Nanobody mutations against a DUF1364 domain-containing protein

The target is a DUF1364 domain-containing protein, or possibly one domain of it. The site is mostly loop, with a few helical residues, and mixes charged and nonpolar side chains.

Target sequence: MKIVSKKLRDSARDQDCTLRLDGCRFSPEFTVLCHLPVGMKGVGLKSPDLFAVFGCDHCHAVIDGRAHGHYTEADLLRALAETQMIWVRMGLLKIQGVAA

Starting nanobody sequence: QVQLVESGGGSVQAGGSLRLSCAASGSVSSIEMVGWFRQAPGKEREGVAALDLDEGQPYYANSVKGRFTVSLDNAKNTVYLQMNSLKPEDTALYYCAARLRRKSPSELNRRYTYWGQGTQVTVSA

Here is the predicted structure of the unmutated complex.
Amino acid sequence: MKIVSKKLRDSARDQDCTLRLDGCRFSPEFTVLCHLPVGMKGVGLKSPDLFAVFGCDHCHAVIDGRAHGHYTEADLLRALAETQMIWVRMGLLKIQGVAA
Amino acid sequence: QVQLVESGGGSVQAGGSLRLSCAASGSVSSIEMVGWFRQAPGKEREGVAALDLDEGQPYYANSVKGRFTVSLDNAKNTVYLQMNSLKPEDTALYYCAARLRRKSPSELNRRYTYWGQGTQVTVSA
Repeated sequence: MKIVSKKLRDSARDQDCTLRLDGCRFSPEFTVLCHLPVGMKGVGLKSPDLFAVFGCDHCHAVIDGRAHGHYTEADLLRALAETQMIWVRMGLLKIQGVAA
Repeated sequence: QVQLVESGGGSVQAGGSLRLSCAASGSVSSIEMVGWFRQAPGKEREGVAALDLDEGQPYYANSVKGRFTVSLDNAKNTVYLQMNSLKPEDTALYYCAARLRRKSPSELNRRYTYWGQGTQVTVSA
């Protein structure tokens, strides 16, 4: 199943980077939706937009392997959890049976 | 409305210390986050440190971790940036900035909207 959402991709605009790796820009104006490097990837395939986080240009480059930097799976899980809670607040992620 | 006034800048030799202050006035109880930013001539403004005032969680740029500490004096409505082991690369105009808690669930933009005028830090070799 492929999850592609322009609303999810646009949701990162002007939001805090949730990765906050060493070298993070701290500036919301650089934030984009960053797909996590998880096992959904195949030849020519990207992770679903649901498995993504808000990342500044530096942090994005680090998790994509385009810049040098250290991160752990715990960093990625924390960032994903924070991003999903923001999506719930925005009304972009809804859990049936849960009051907002 | 929030007003921010930075102070504590100056000149120091490498290895020295300075403490910057960001005194806030106005609707200060509504502030969610205070950030410190800096801009050197010919460079883009970059984040240095930030403090989430609700959770007390500090954040630091990689280049300043272990040398700079951000803190709050709630009684004085003042956020401090303690800068130790200063390097010539830290030379810049330093700004504090604040953002308020969102007024409604529909407010999605989280940019910093209140900015001080800046305080100069100069570190000589």

Numbering runs sequentially along each chain, not by an antibody scheme. The target's site spans loop residues Arg13 to Asp16 and Arg20 to Ser27, plus helical Pro28, Glu29, Asp75 and Arg78. All structures and binding effects here are computed estimates that experiments would have to confirm. Each variant mutates the incumbent, the best nanobody so far, and is compared with it.

What happens with alanine in place of Arg102 and isoleucine in place of Leu108, both in the binder's CDR3 loop?

Result: Predicted binding is essentially unchanged, and the starting design remains the incumbent. Arg102 lies against the like-charged target Arg89, while Leu108 touches target Met90 and hydrogen bonds through its backbone to target Gln15. Alanine could relieve repulsion, but the variant has no reliable pose to show this.

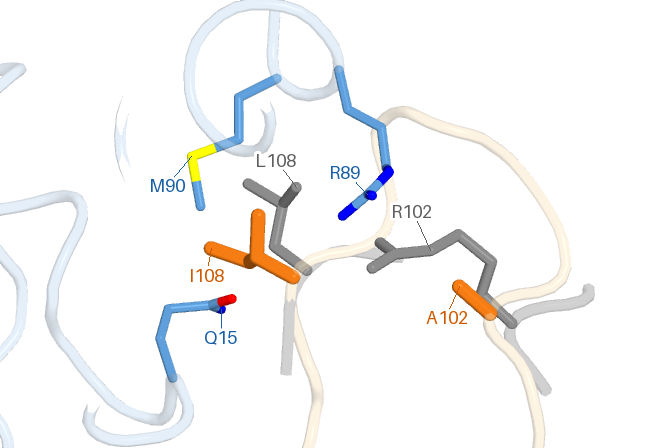
Ala102 and Ile108 are overlaid on the earlier pose near target Gln15, Arg89 and Met90, with old side chains gray, new ones orange and target residues blue. Here and below, any dashes link polar atoms that lie close in one sampled model; the text counts only contacts that most of the models share.

How does arginine in place of Asn109, in CDR3, affect the design?

Result: Predicted binding is improved, making this the incumbent. Asn109 hydrogen bonds to target Asp14, whereas Arg109 rests against target Glu29, where a long, positive side chain plausibly suits the acid. The pose also shifts: framework Phe37 meets target Phe26, and framework Glu46 bonds to the backbone of target Gly23. The Tyr59 contact with target Phe26, the Leu108 bond to target Gln15 and the like-charge pairing of Arg102 all disappear, so the benefit may come from the whole rearrangement.

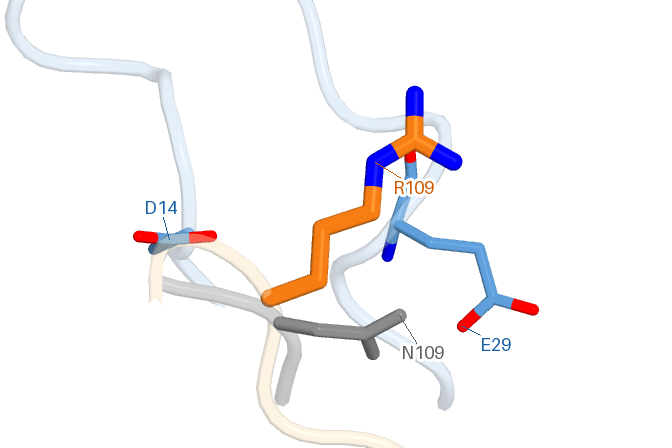
Arg109 is shown with target Asp14 and Glu29, the old binder overlaid on the new pose.

What follows from leucine in place of Arg110, in CDR3?

Result: Predicted binding is much weaker, so the incumbent stays. Arg110 only grazes target Asp14 and Pro28, and the variant cannot be placed confidently. Losing a positive charge near an acid may matter, but such light contacts do not explain so large a drop.

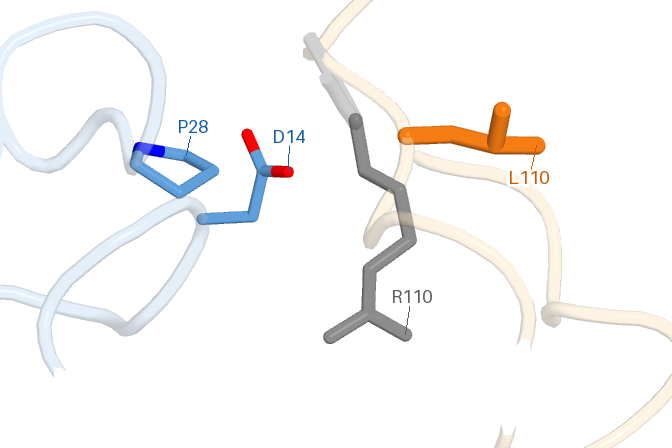
Leucine replaces Arg110 near target Asp14 and Pro28.

How does isoleucine in place of Tyr59, in CDR2, compare?

Result: The variant is inferior by the score and is dropped. Tyr59 lies against target Arg20, while the isoleucine version has an uncertain pose. An aromatic face may suit arginine better than a short, branched side chain does.

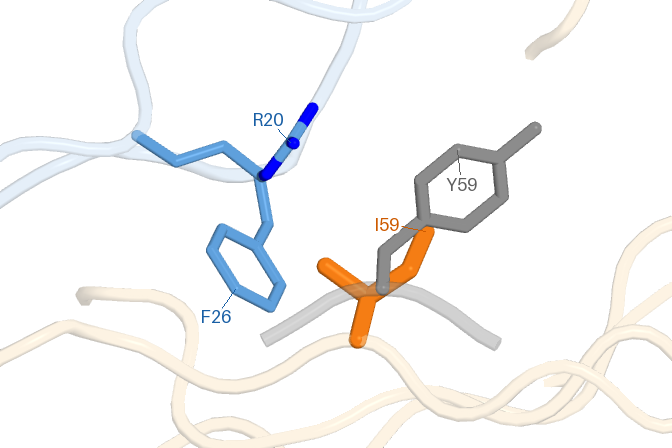
Isoleucine replaces Tyr59 near target Arg20 and Phe26.

What comes of asparagine in place of Ser104 and lysine in place of Arg111, both in CDR3?

Result: Predicted binding is stronger, and both mutations enter the incumbent. Position 104 has no lasting target contact before or after. Lys111 still touches target Glu29 but lacks the arginine's salt bridge to it, while the Arg110 backbone gains a hydrogen bond to target Asp14. The loop may settle better, though neither mutation can be credited alone.

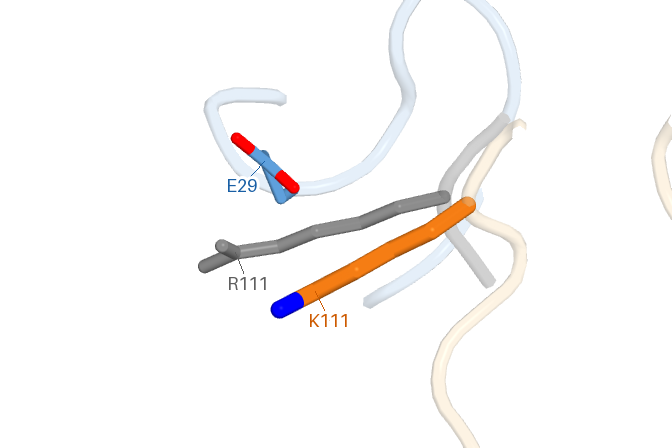
Lysine replaces Arg111 beside target Glu29.

What about alanine in place of Arg99 and histidine in place of Arg110, both in CDR3?

Result: Predicted binding is reduced, and neither is kept. Ala99 gives up the salt bridge to target Asp16. His110 hydrogen bonds to that acid, but the backbone bond from position 110 to target Asp14 is gone. New contacts, from Tyr60 to target Arg20 and Leu108 to target Glu29, apparently cannot make up for these losses.

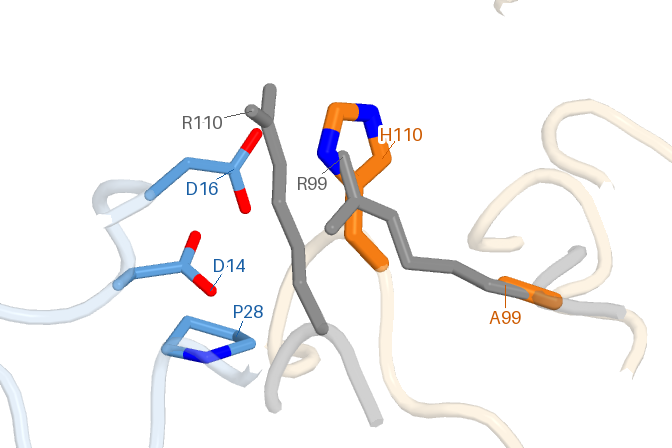
Ala99 and His110 are shown with target Asp14, Asp16 and Pro28.

With Asn104 and Lys111 present, how does leucine in place of Arg110 fare?

Result: The variant is far inferior by the score, leaving the incumbent as it is. Arg110 rests on target Asp14 and bonds to it through the backbone, whereas Leu110 merely brushes target Pro28. The loop seems to lose its hold on the acid with nothing to replace it.

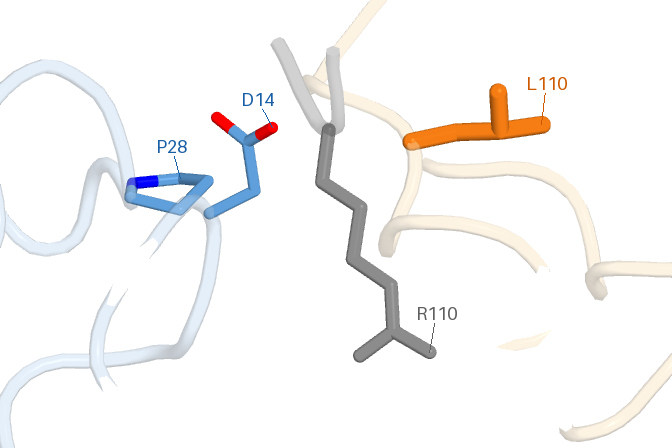
Leu110 is compared with arginine near target Asp14 and Pro28.

What is the effect of threonine in place of Leu108 and arginine in place of Lys111?

Result: Predicted binding is about the same, so the incumbent stands. Leu108 skims target Asp14, and Thr108 similarly skims it and target Arg13. Arg111 forms salt bridges with target Asp14 and Glu29, but the Arg110 backbone bond to target Asp14 is lost. These changes may offset each other: extra salt bridges need not bring a net gain.

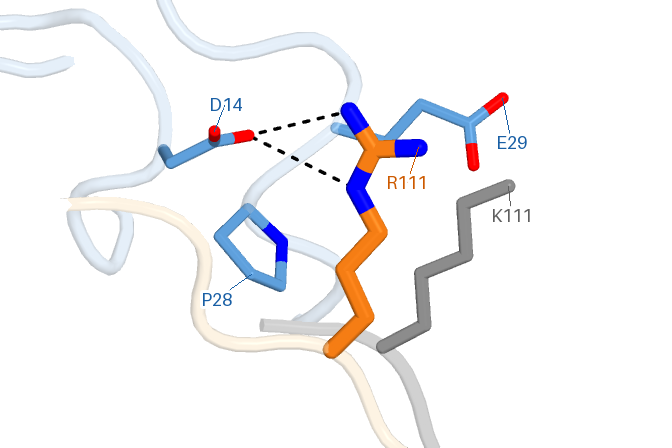
Arginine replaces Lys111 near target Asp14, Pro28 and Glu29.

How do phenylalanine in place of Leu108 and lysine in place of Tyr112, both in CDR3, perform?

Result: Predicted binding is greatly reduced, and the pair is discarded. Leu108 and Tyr112 make only glancing contacts, with target Asp14 and Phe26 respectively, and no dependable pose emerges for the variant. Those contacts leave the size of the loss unexplained.

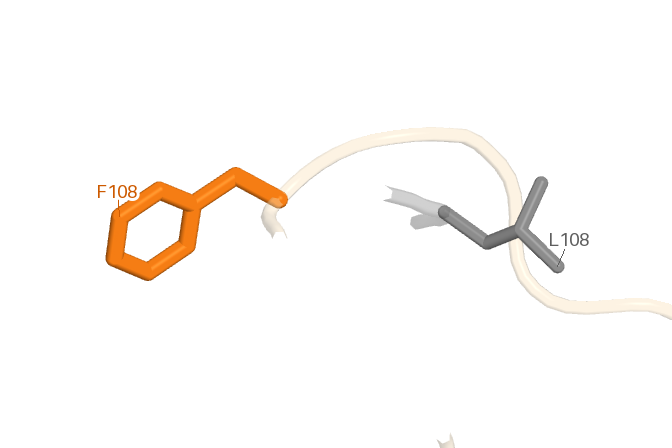
Phe108 is overlaid on the earlier pose, with no target residue close enough to draw.

What happens with serine in place of Tyr59 and arginine in place of Tyr112?

Result: Predicted binding is far weaker, and the incumbent holds. The variant has no trustworthy pose. It removes the rings that touch target Arg20 and graze target Phe26, and either loss could be responsible.

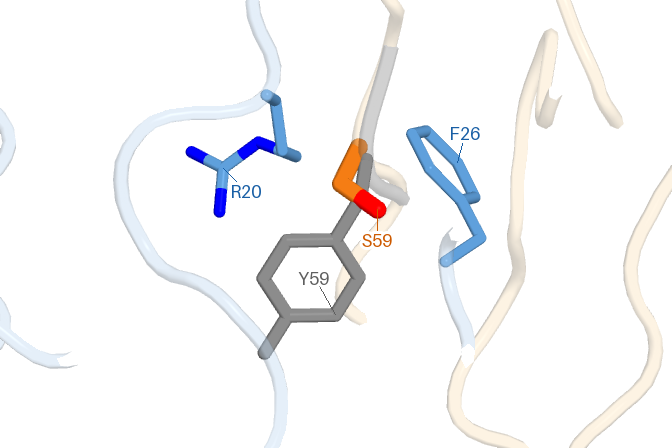
Ser59 is overlaid on the earlier pose near target Arg20 and Phe26.

How do tryptophan in place of Tyr59 and phenylalanine in place of Leu108 compare?

Result: By the score this variant is far inferior, so it is set aside. Its pose is unresolved. Tryptophan keeps an aromatic ring at the position facing target Arg20, but extra bulk there, or at 108 beside target Asp14, may fit poorly.

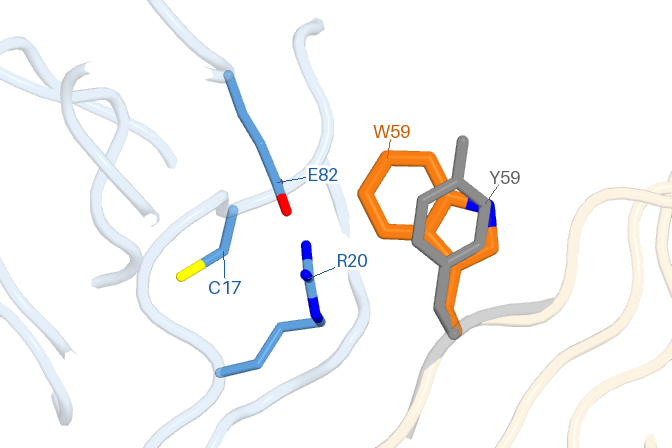
Tryptophan replaces Tyr59 near target Cys17, Arg20 and Glu82.

What follows from glutamate in place of Arg99 and glycine in place of Arg110?

Result: Predicted binding is sharply reduced, and neither mutation is retained. The two arginines engage target Asp16 and Asp14, and the variant cannot be positioned reliably. Glu99 would put a negative charge near an acid, and Gly110 may loosen the loop, but their effects are not separated.

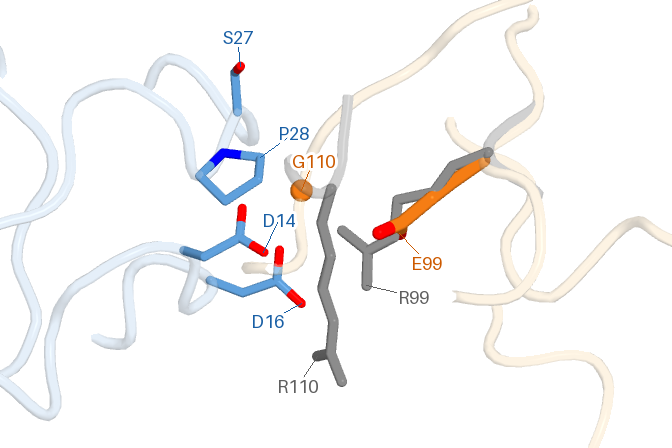
Glu99 and Gly110 are overlaid on the earlier pose near target Asp14, Asp16, Ser27 and Pro28.

What comes of glycine in place of Leu108 and leucine in place of Arg110?

Result: Predicted binding is much stronger, and this becomes the incumbent. Gly108 lightly touches target Arg13, Asp14 and Gln15. Leu110 again just brushes target Pro28 and loses the bond to target Asp14. This time, however, Arg109 forms a backbone-to-backbone hydrogen bond with target Asp14, and both Arg109 and Tyr112 settle against target Pro28. Leu110 alone does badly in the same background, so Gly108 makes the difference, perhaps by letting the loop bend into a new fit. Glycine without Leu110 is untested.

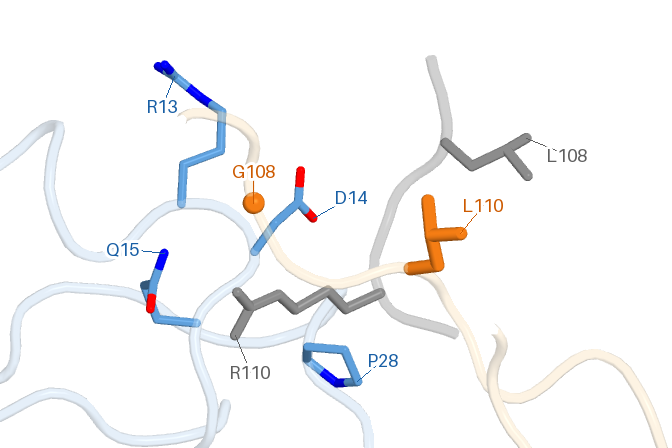
Gly108 and Leu110 are shown with target Arg13, Asp14, Gln15 and Pro28.

How do leucine in place of Tyr59 and valine in place of Gly108 fare?

Result: Predicted binding is much weaker, so the incumbent remains. Leu59 still touches target Arg20, and the Tyr60 backbone gains a bond to it. Val108 presses on target Asp14, while the Arg109 backbone bond to that residue and the Tyr112 contact with target Pro28 vanish. Valine may disturb the loop's fit, although losing Tyr59 could also contribute.

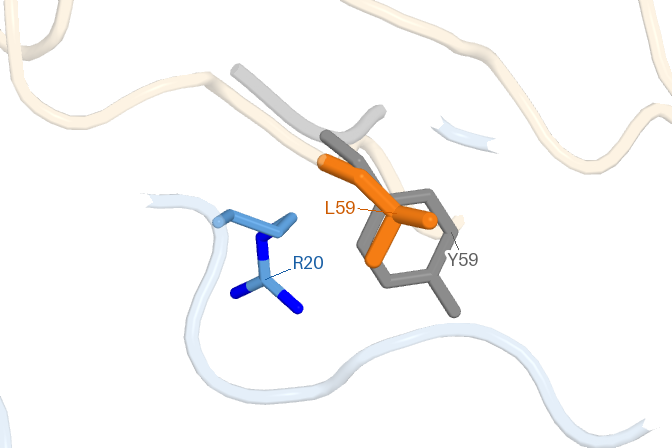
Leucine replaces Tyr59 beside target Arg20.

What is the effect of valine in place of Tyr112?

Result: The variant is far inferior by the score and is not kept. Tyr112 lies against target Ser27 and Pro28, whereas the valine version has no clear pose. Aromatic rings stack well on proline, and valine is probably too short to cover this patch.

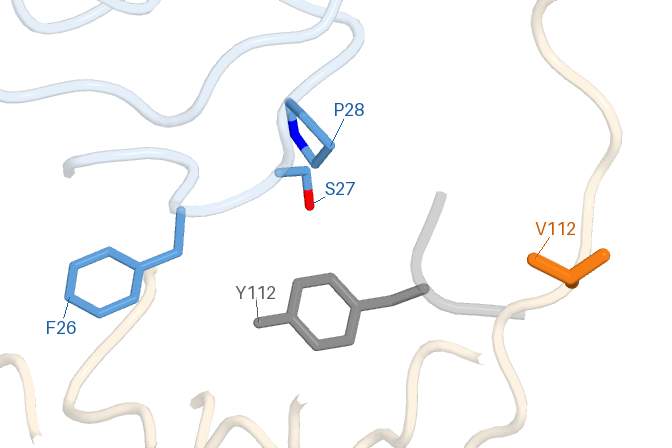
Val112 is overlaid on the earlier pose near target Phe26, Ser27 and Pro28.

What about tryptophan in place of Tyr59 and isoleucine in place of Gly108?

Result: Predicted binding is greatly reduced, and the incumbent stays. No convincing pose is found. Both mutations add bulk, one at the contact with target Arg20 and the other beside target Arg13 to Gln15, so either could spoil the fit.

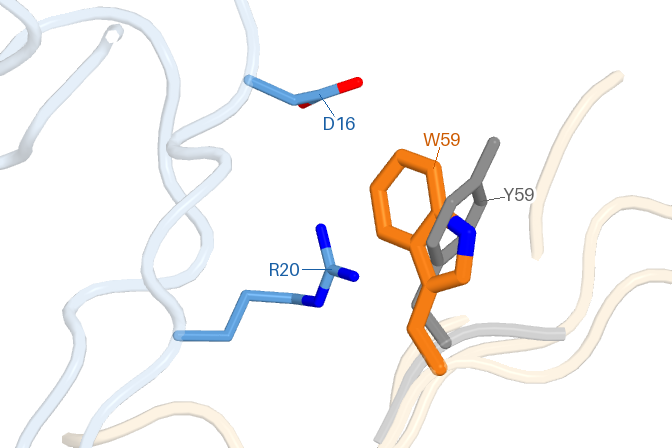
Trp59 is compared with tyrosine near target Asp16 and Arg20.

The best design overall carries Asn104, Gly108, Arg109, Leu110 and Lys111. Its predicted binding is much stronger than the starting design's, and its interface is modelled with confidence.

Final nanobody sequence: QVQLVESGGGSVQAGGSLRLSCAASGSVSSIEMVGWFRQAPGKEREGVAALDLDEGQPYYANSVKGRFTVSLDNAKNTVYLQMNSLKPEDTALYYCAARLRRKNPSEGRLKYTYWGQGTQVTVSA

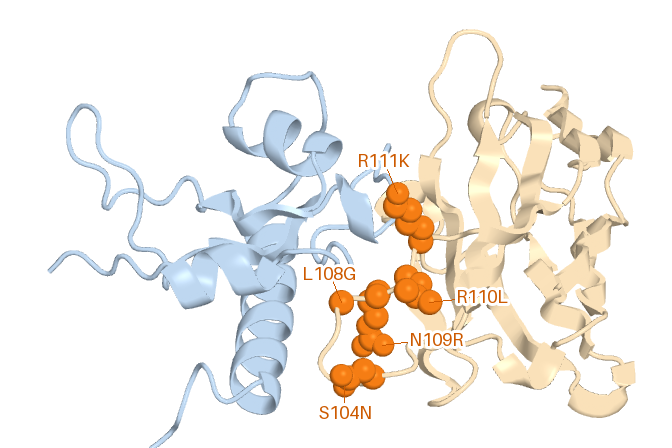
The final complex shows the target in pale blue and the binder in pale orange, with side chains that differ from the start as orange spheres.

Against this target, the predictions favor positive side chains facing the acids, with Arg99 at target Asp16 and lysine, or perhaps arginine, at 111 beside target Glu29. They favor Arg109 and Tyr112 over target Pro28, and a CDR3 backbone bond to target Asp14, seemingly helped by glycine at 108. Tyrosine at 59, against target Arg20, outperforms every variant that replaces it.

The framework and CDR2 supply further modelled contacts, untested by mutation. Phe37, Ala50 and Ala61 offer nonpolar surface to target Phe26, Glu44 pairs with target Arg25, and Glu46, Gly47, Asn62 and Ser63 hydrogen bond along target Arg20 to Cys24.

The predictions argue against replacing either tyrosine and against Leu110 without Gly108. They also disfavor removing the charge at 99 or putting large or branched side chains in place of Gly108, though that evidence comes only from paired mutations.